The target was an acyl-CoA thioesterase from Acidobacteriota.

Target sequence: MWDETIVRVRYAETDKMGIVHHANYYVWFELGRSEYCRARGFSYLEMEEKDGLLMVVAESQCRYISPAFYEDLLTVRTKIEDIRSRSLTFTYEVFRESDNVLLAKGLTKHLMTDQDKSIRRLPEKYRVILSSGRE

Starting minibinder sequence: GGYTMKEAHEIAKDFLKELFEDPEKVKSLSKEDAEEVFDILLLVMRYPPDGGSFLDSLLKFYRNHPDVMDSRLDELEEVLQ

Predicted starting complex, target first:
Amino acid sequence: MWDETIVRVRYAETDKMGIVHHANYYVWFELGRSEYCRARGFSYLEMEEKDGLLMVVAESQCRYISPAFYEDLLTVRTKIEDIRSRSLTFTYEVFRESDNVLLAKGLTKHLMTDQDKSIRRLPEKYRVILSSGRE
Amino acid sequence: GGYTMKEAHEIAKDFLKELFEDPEKVKSLSKEDAEEVFDILLLVMRYPPDGGSFLDSLLKFYRNHPDVMDSRLDELEEVLQ
Repeated sequence: MWDETIVRVRYAETDKMGIVHHANYYVWFELGRSEYCRARGFSYLEMEEKDGLLMVVAESQCRYISPAFYEDLLTVRTKIEDIRSRSLTFTYEVFRESDNVLLAKGLTKHLMTDQDKSIRRLPEKYRVILSSGRE
Repeated sequence: GGYTMKEAHEIAKDFLKELFEDPEKVKSLSKEDAEEVFDILLLVMRYPPDGGSFLDSLLKFYRNHPDVMDSRLDELEEVLQ
């Protein structure tokens, strides 16, 4: 199921017209992904330090549906779409809270690597944790 | 997390080179692993300037897992255009 993260659009994220610059959606995706992992009991830092495992972004996409504006309150929905042996995919949806309008959809694809930049199998403990719902 | 897409693509290329040097590993991939390897092939072949250097790997993949590639020819065509 979707995990939800709340973000309020800051002035620095907008252009002169108060419209959010599209690159900020990738920052919000990263926030949602980080919170998804944290809700399941680990951070990227802990995964790297304890298991030597890195989750490397190999692809990211965003479809921009409707603009976000300065001071909008947004819900960033994050879900794991696919867990494979050496890779995984997160998907994202961004809604404005005031009118429940879908603003963007996205995905990120990740390769699991070690600190020597070699692809590694995702350990079973992480596969179980990442595929579980919120508890 | 922290790595650039350029770094991820180099990691993927190294993985594919090592995998396709071992015919038994390619042959023995489960269907799920073969689907993942095909994804990685598409990723690398989309990435200039080295995309063309993996055509031999694609042929070796087809010999061993034709069902995976046949079911996803649209994706391959998009990458090779």

However plausible they seem, the structures and binding effects described here were computed rather than measured.

## Mutant 1: Ile11

With the binder's isoleucine 11 changed to leucine, predicted binding was weaker than for the starting design, which remained the baseline. Ile11, in the first helix, had packed against the target's Thr113, Lys117 and Ile119. Leucine kept the first two contacts but lost Ile119. Since both side chains are hydrophobic and equal in size, the position of the branch probably mattered.

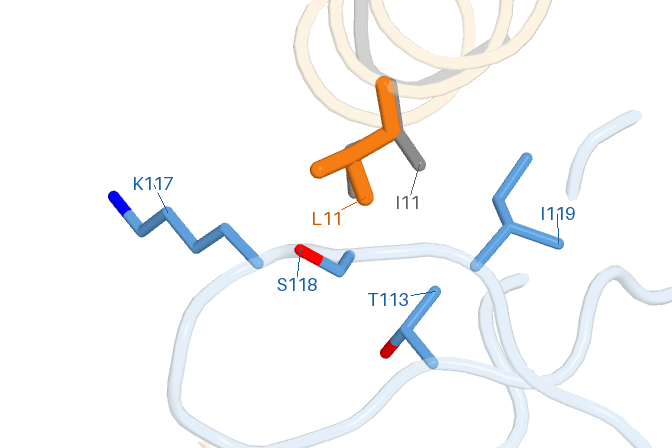
Isoleucine 11 to leucine beside Thr113, Lys117, Ser118 and Ile119, with the old side chain gray, the new one orange and the target's residues blue. Here and below, any dashes link polar atoms that lie close in one sampled model; the discussion ignores those that don't recur across predictions.

## Mutant 2: Ala8

According to the prediction, the alanine 8 to lysine mutant bound far worse than the baseline. This first-helix alanine had rested on the target's Ala58. Lysine lay against the neighbouring strand residues Val56 and Val57 instead, hydrogen bonding to the Val57 backbone. Meanwhile, the binder's Met5 left the target's Glu59, and the binder's His9 lost its hydrogen bond to the Ala58 backbone. A long, charged side chain seemed ill suited to this nonpolar patch.

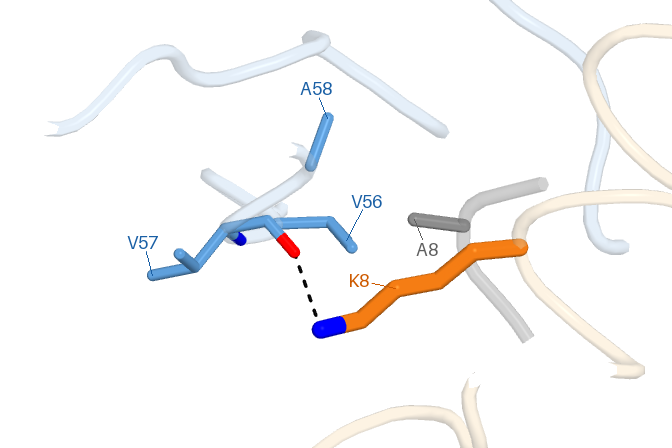
Alanine 8 to lysine, with the target's Val56, Val57 and Ala58.

## Mutant 3: Glu35

Carrying the glutamate 35 to tyrosine substitution, the binder was predicted to bind worse than the baseline. Both side chains, projecting from the third helix, only grazed the target's Arg84, and the binder's His9 again lost its hydrogen bond. Removing a negative charge near an arginine may have been costly, but the direct contacts explained little.

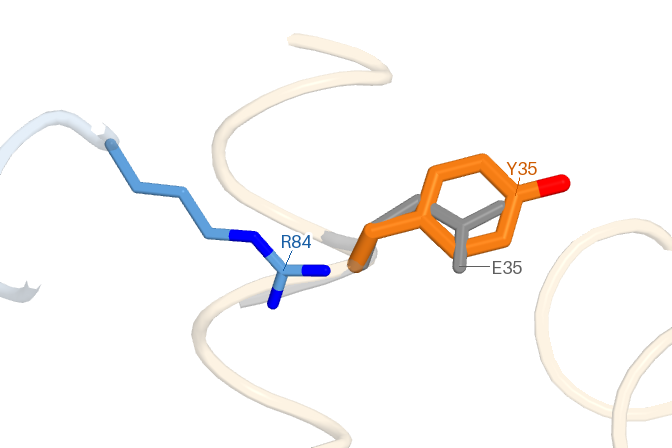
Glutamate 35 to tyrosine, with the target's Arg84.

## Mutant 4: Glu35

The computed outcome of changing glutamate 35 to isoleucine was a large loss of binding. The complex could not be modelled reliably, so there were no new contacts to examine. Isoleucine removed the charge and is less favorable in a helix, but losing glutamate's faint contact with the target's Arg84 hardly accounted for so large an effect.

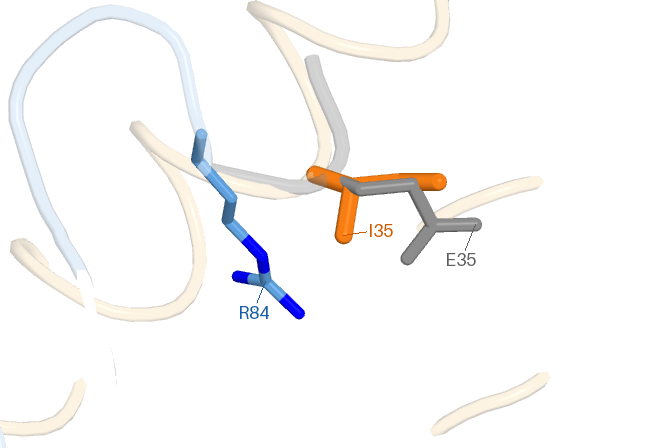
Glutamate 35 to isoleucine near the target's Arg84.

## Mutant 5: Ala12

With alanine 12 changed to leucine, modelled binding was much weaker than for the baseline. The alanine, in the first helix, had lightly brushed the target's Leu111 and Ile119. Leucine packed against Leu111, but the binder's Ile40 lost its own contact with that residue. The larger side chain apparently crowded a spot that was already filled.

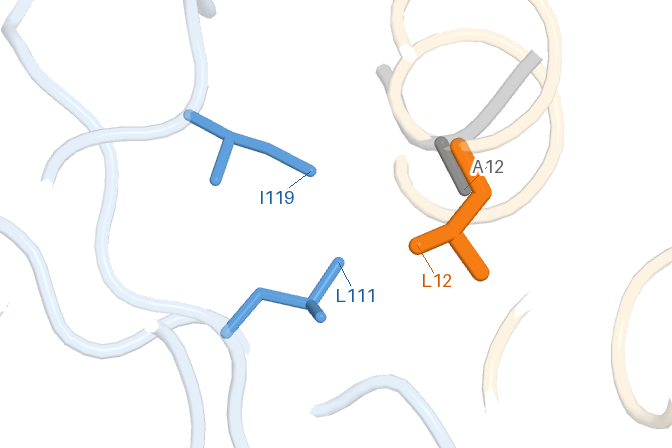
Alanine 12 to leucine, with the target's Leu111 and Ile119.

## Mutant 6: Ala34

The prediction had the alanine 34 to methionine mutant binding worse than the baseline. Neither side chain at this third-helix position made lasting contact with the target, although the binder's His9 lost its bond to the target's Ala58 backbone. Any effect was presumably indirect, perhaps through the packing of the binder's own helices.

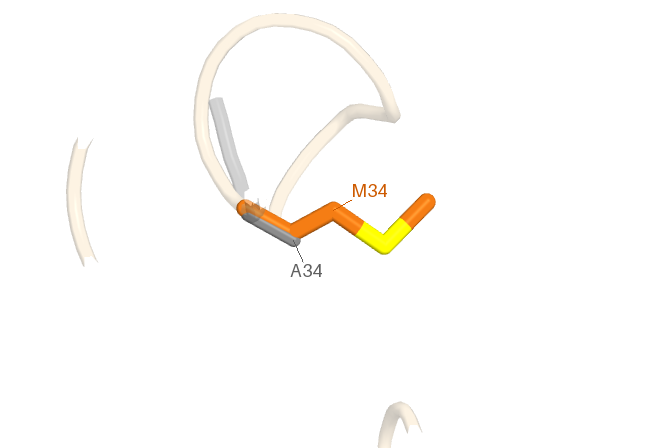
Alanine 34 to methionine, with no target residue close enough to be drawn.

## Mutant 7: Ile11

With the isoleucine 11 to glutamate substitution, the binder was expected to bind less well than the baseline. Glutamate still lay against the target's Lys117 but formed no salt bridge with it, and it gave up Thr113 and Ile119. As with leucine, a weaker prediction accompanied the loss of Ile119, suggesting that this contact was worth more than an opposite charge beside the lysine.

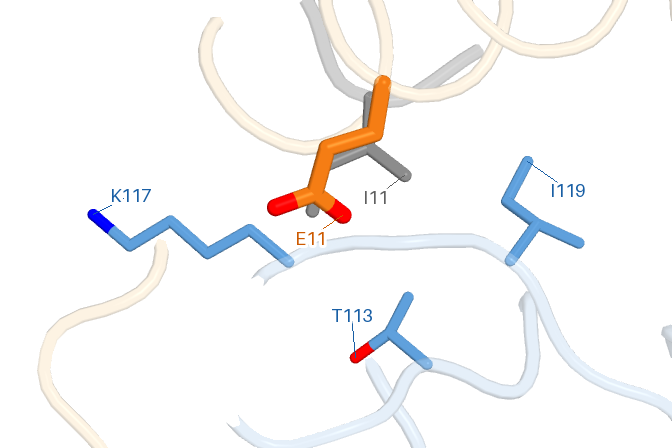
Isoleucine 11 to glutamate, with the target's Thr113, Lys117 and Ile119.

## Mutant 8: Ile11

Changing isoleucine 11 to threonine produced no real change in predicted binding, and the baseline kept isoleucine. Threonine lost the target's Thr113 but packed along Lys117, Ser118 and Ile119 and hydrogen bonded to the Lys117 backbone. Like isoleucine, and unlike leucine or glutamate, it branches at the beta carbon. That shape may have preserved the Ile119 contact, with the hydrogen bond offsetting the smaller nonpolar surface.

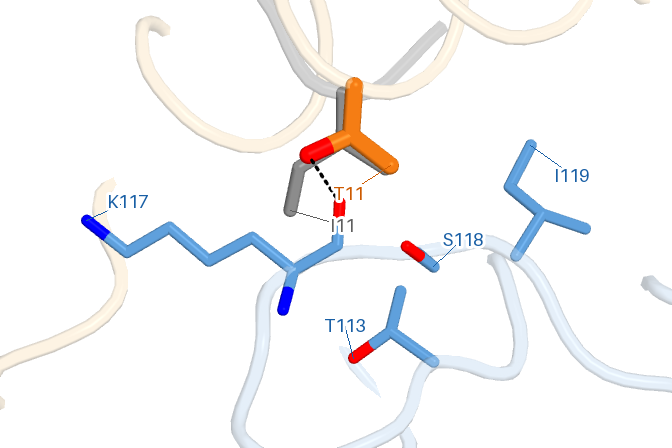
Isoleucine 11 to threonine, with the target's Thr113, Lys117, Ser118 and Ile119.

## Mutant 9: Glu7

With glutamate 7 changed to tryptophan, computed binding was weaker than for the baseline. The glutamate, in the first helix, had formed a salt bridge with the target's Lys117, whereas tryptophan found no stable partner. The binder's Lys6 came to lie against Lys117, but its Tyr3 left the target's Leu54 and Val56, and its Met5 left Glu59. The bulky ring seemed to unsettle the binder's N-terminal end without contributing anything.

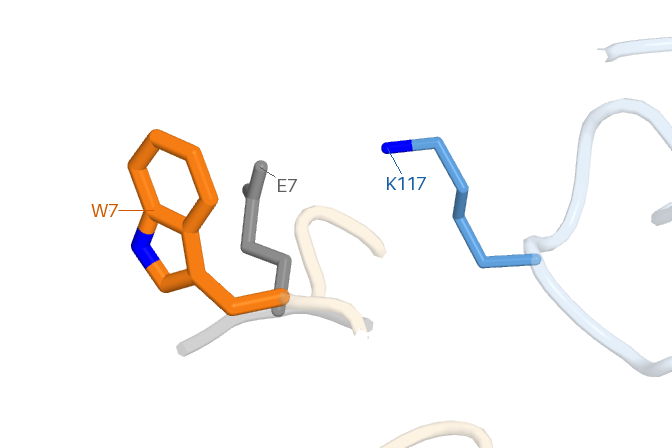
Glutamate 7 to tryptophan, with the target's Lys117.

## Mutant 10: Ala12

According to the prediction, the alanine 12 to histidine mutant bound far worse than the baseline. No trustworthy arrangement of the complex emerged. Together with the leucine result, this suggested that the space beside the target's Leu111 and Ile119 was too tight for a large side chain, whether polar or hydrophobic.

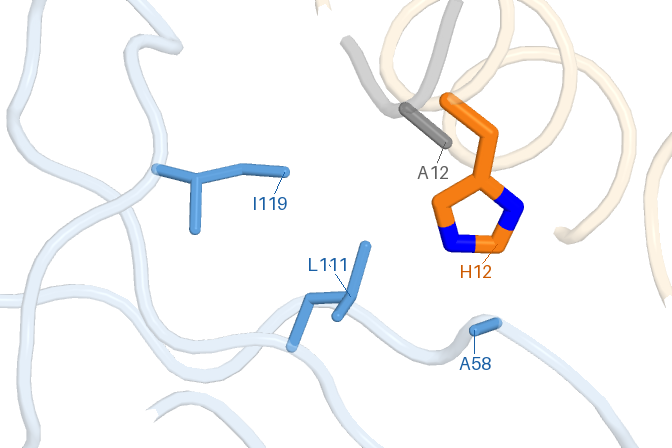
Alanine 12 to histidine, with the target's Ala58, Leu111 and Ile119.

## Mutant 11: Phe15

Carrying the phenylalanine 15 to glycine substitution, the binder was predicted to bind much worse than the baseline. Its placement on the target became uncertain. Phe15 had reached from the first helix to pack against both Arg86 and Ile119 of the target. Glycine removed that whole surface and tends to destabilize helices, and either effect could have contributed.

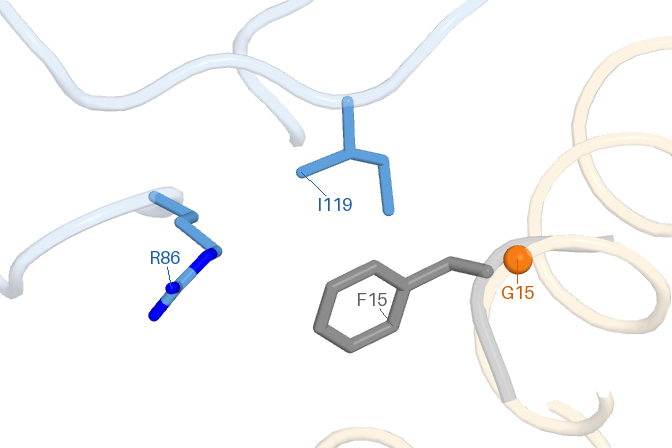
Phenylalanine 15 to glycine, with the mutant laid onto the baseline's pose beside the target's Arg86 and Ile119.

## Mutant 12: Glu35

The modelled outcome of changing glutamate 35 to phenylalanine was a large loss of binding. As with isoleucine, the binder settled into no dependable position. Tyrosine, which differs from phenylalanine only by a hydroxyl, had cost less, so this site near the target's Arg84 appeared especially intolerant of wholly nonpolar side chains.

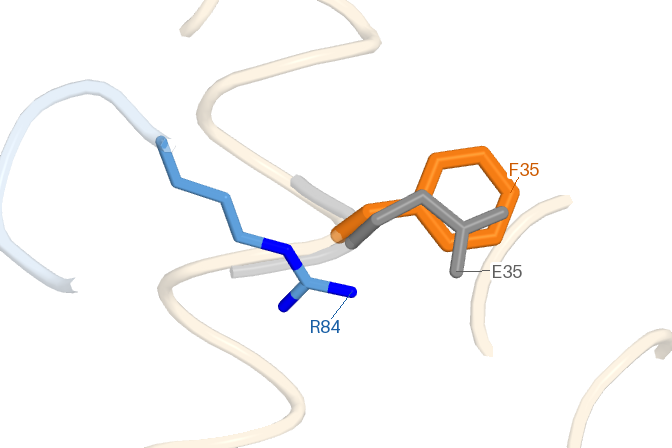
Glutamate 35 to phenylalanine, with the target's Arg84.

## Mutant 13: Phe15

With phenylalanine 15 changed to methionine, predicted binding was far weaker than for the baseline. Methionine still packed against the target's Ile119 but no longer against Arg86. A flat aromatic ring can lie along an arginine and interact with its positive charge. The loss with both methionine and glycine suggested that the site needed this ring, with hydrophobicity alone falling short.

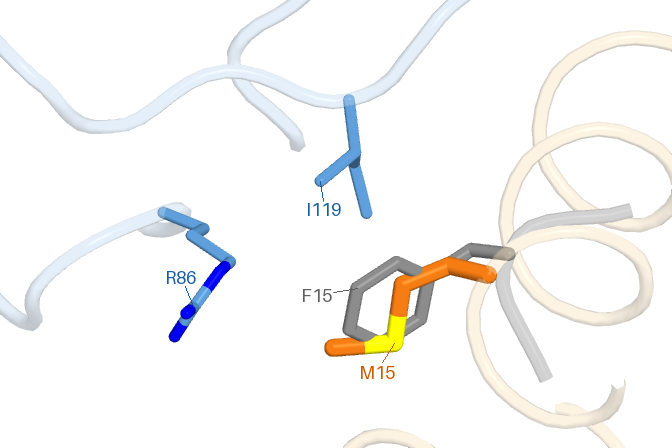
Phenylalanine 15 to methionine, with the target's Arg86 and Ile119.

## Mutant 14: Glu35

The glutamate 35 to lysine mutant was predicted to bind worse than the baseline. Lysine, like glutamate, made only glancing contact with the target's Arg84. The binder's Ile11 gained a contact with the target's Val56, while its His9 lost the bond to Ala58. Reversing the charge cost less than introducing isoleucine or phenylalanine, so charge alone could not explain this position. Polarity seemed to matter too, with the acid preferred.

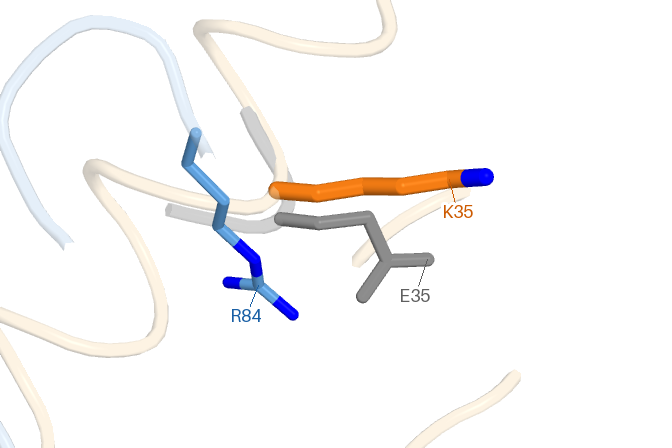
Glutamate 35 to lysine, with the target's Arg84.

## Mutant 15: Glu36

Bearing the glutamate 36 to tyrosine substitution, the binder was expected to bind far worse than the baseline. It could not be placed on the target with confidence. From the third helix, Glu36 had nestled against the target's Arg84, Ser85 and Arg86, forming a salt bridge with Arg86 and hydrogen bonds to the Arg86 and Ser87 backbones and the Ser87 side chain. A bulky, neutral ring was unlikely to reproduce a network built around a carboxylate.

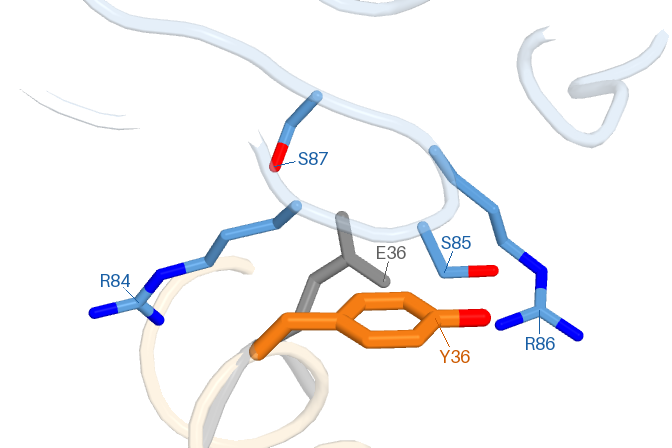
Glutamate 36 to tyrosine, with the mutant laid onto the baseline's pose beside the target's Arg84, Ser85, Arg86 and Ser87.

## Mutant 16: Ala8

The predicted outcome of changing alanine 8 to valine was a gain in binding, and this mutant became the baseline. Valine kept the contact with the target's Ala58 and added Val56, apparently filling nonpolar space that alanine had left open. The binder's Met5 contact with Glu59 and its His9 hydrogen bond both disappeared, just as they had with lysine. The opposite outcomes therefore probably reflected valine's compact, uncharged side chain.

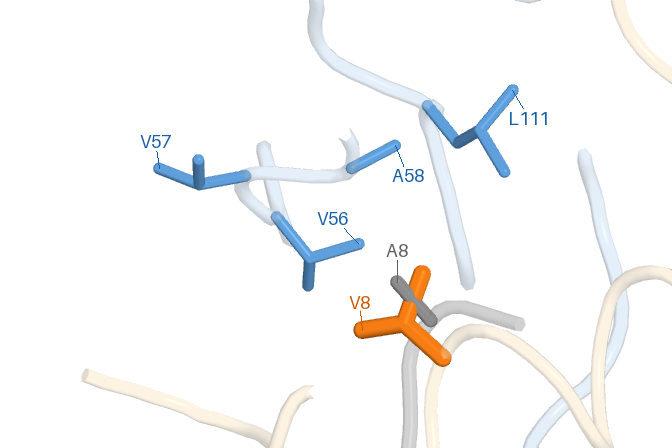
Alanine 8 to valine, with the target's Val56, Val57, Ala58 and Leu111.

## Mutant 17: Leu43

With leucine 43 changed to isoleucine, modelled binding was weaker than for the Val8 baseline, which was retained. Leu43, in the third helix, had packed against the target's Ala58, which isoleucine scarcely reached. The binder's Val8 also lost the target's Val56, and its Tyr3 lost a hydrogen bond to the Asp114 backbone. Branching closer to the main chain seemed to loosen the fit against the target's strand.

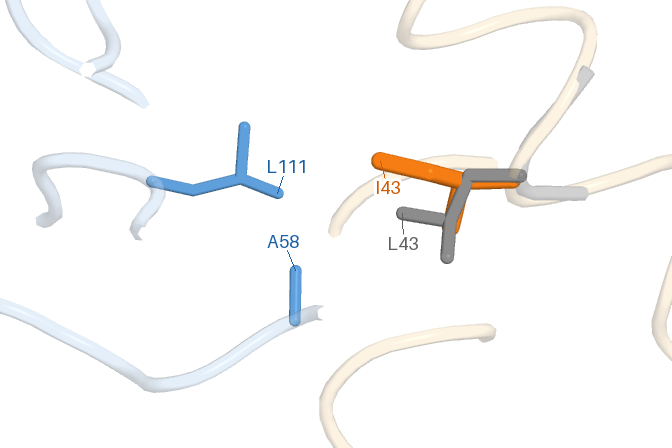
Leucine 43 to isoleucine, with the target's Ala58 and Leu111.

## Mutant 18: Pro48

According to the prediction, the proline 48 to alanine mutant bound better than the baseline, and it became the new baseline, retaining Val8. Neither residue at this loop position had a persistent contact with the target. Elsewhere, the binder's Met5 regained Glu59, its His9 regained the Ala58 hydrogen bond, and its Tyr3 bonded to the Lys117 backbone. Against that, Tyr3 left the target's Val56 and Glu7 lost its salt bridge to Lys117. Relaxing proline's backbone constraint may have let the binder seat differently, though the contacts did not establish the cause.

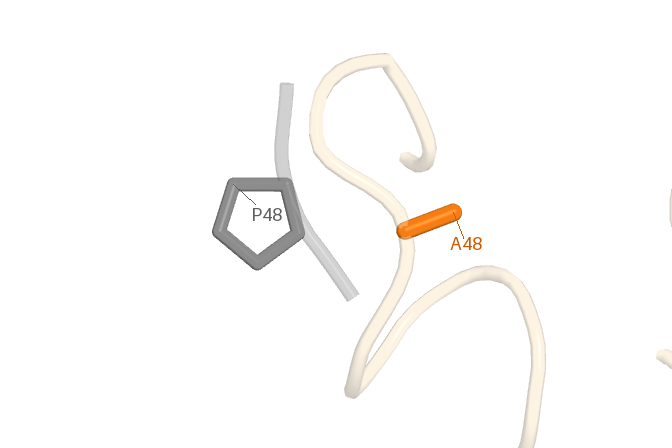
Proline 48 to alanine, with no target residue close enough to be drawn.

## Mutant 19: Tyr47

Carrying the tyrosine 47 to histidine substitution, the binder was predicted to bind much like the baseline, so tyrosine stayed. Tyr47, at the end of the third helix, had packed against and hydrogen bonded to the target's Glu59. Histidine held no regular contact with the target, which suggested that those interactions had contributed little.

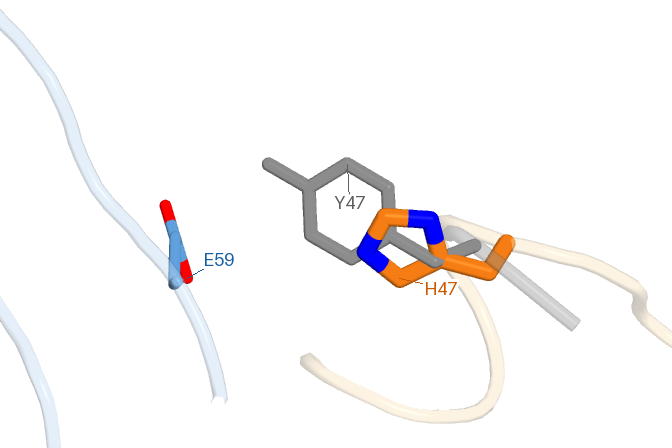
Tyrosine 47 to histidine, with the target's Glu59.

## The final design and the target's preferences

The best design combined alanine 8 to valine with proline 48 to alanine. It was predicted to bind better than the starting design, and its interface was modelled with confidence.

Final sequence: GGYTMKEVHEIAKDFLKELFEDPEKVKSLSKEDAEEVFDILLLVMRYAPDGGSFLDSLLKFYRNHPDVMDSRLDELEEVLQ

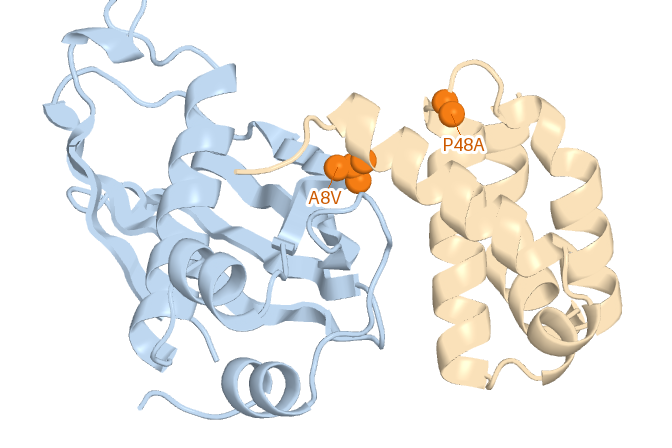
The final complex, with the target pale blue, the binder pale orange and the side chains that differ from the start shown as orange spheres.

The predictions favored closely fitted nonpolar side chains against the target's strands and the loop carrying Ile119. Binder position 8 did best with a compact hydrophobe, Val8 finally touching the target's Val56, Val57, Ala58 and Leu111. Position 12 needed to stay small, and position 43 preferred leucine to isoleucine. Position 11 suited a beta-branched residue that reached the target's Ile119, while position 15 called for an aromatic ring spanning Ile119 and Arg86.

Around the target's arginines, the predictions favored acidic residues, notably the binder's Glu36 with its bonds to the Ser85 to Ser87 segment. Glu35 outperformed every replacement despite its slight contact. The binder's Asp39 paired with Arg84, Asp33 with Arg86 and Arg121, and Glu32 with Arg127, although these three were never varied.

Alanine was favored over proline at binder position 48 and over methionine at 34, both apparently for indirect reasons. The Tyr47 contacts and the Glu7 salt bridge looked dispensable, though tryptophan at position 7 was disfavored. The predictions argued most strongly against lysine at 8, bulk at 12, loss of the ring at 15, wholly nonpolar residues at 35, and giving up the carboxylate at 36.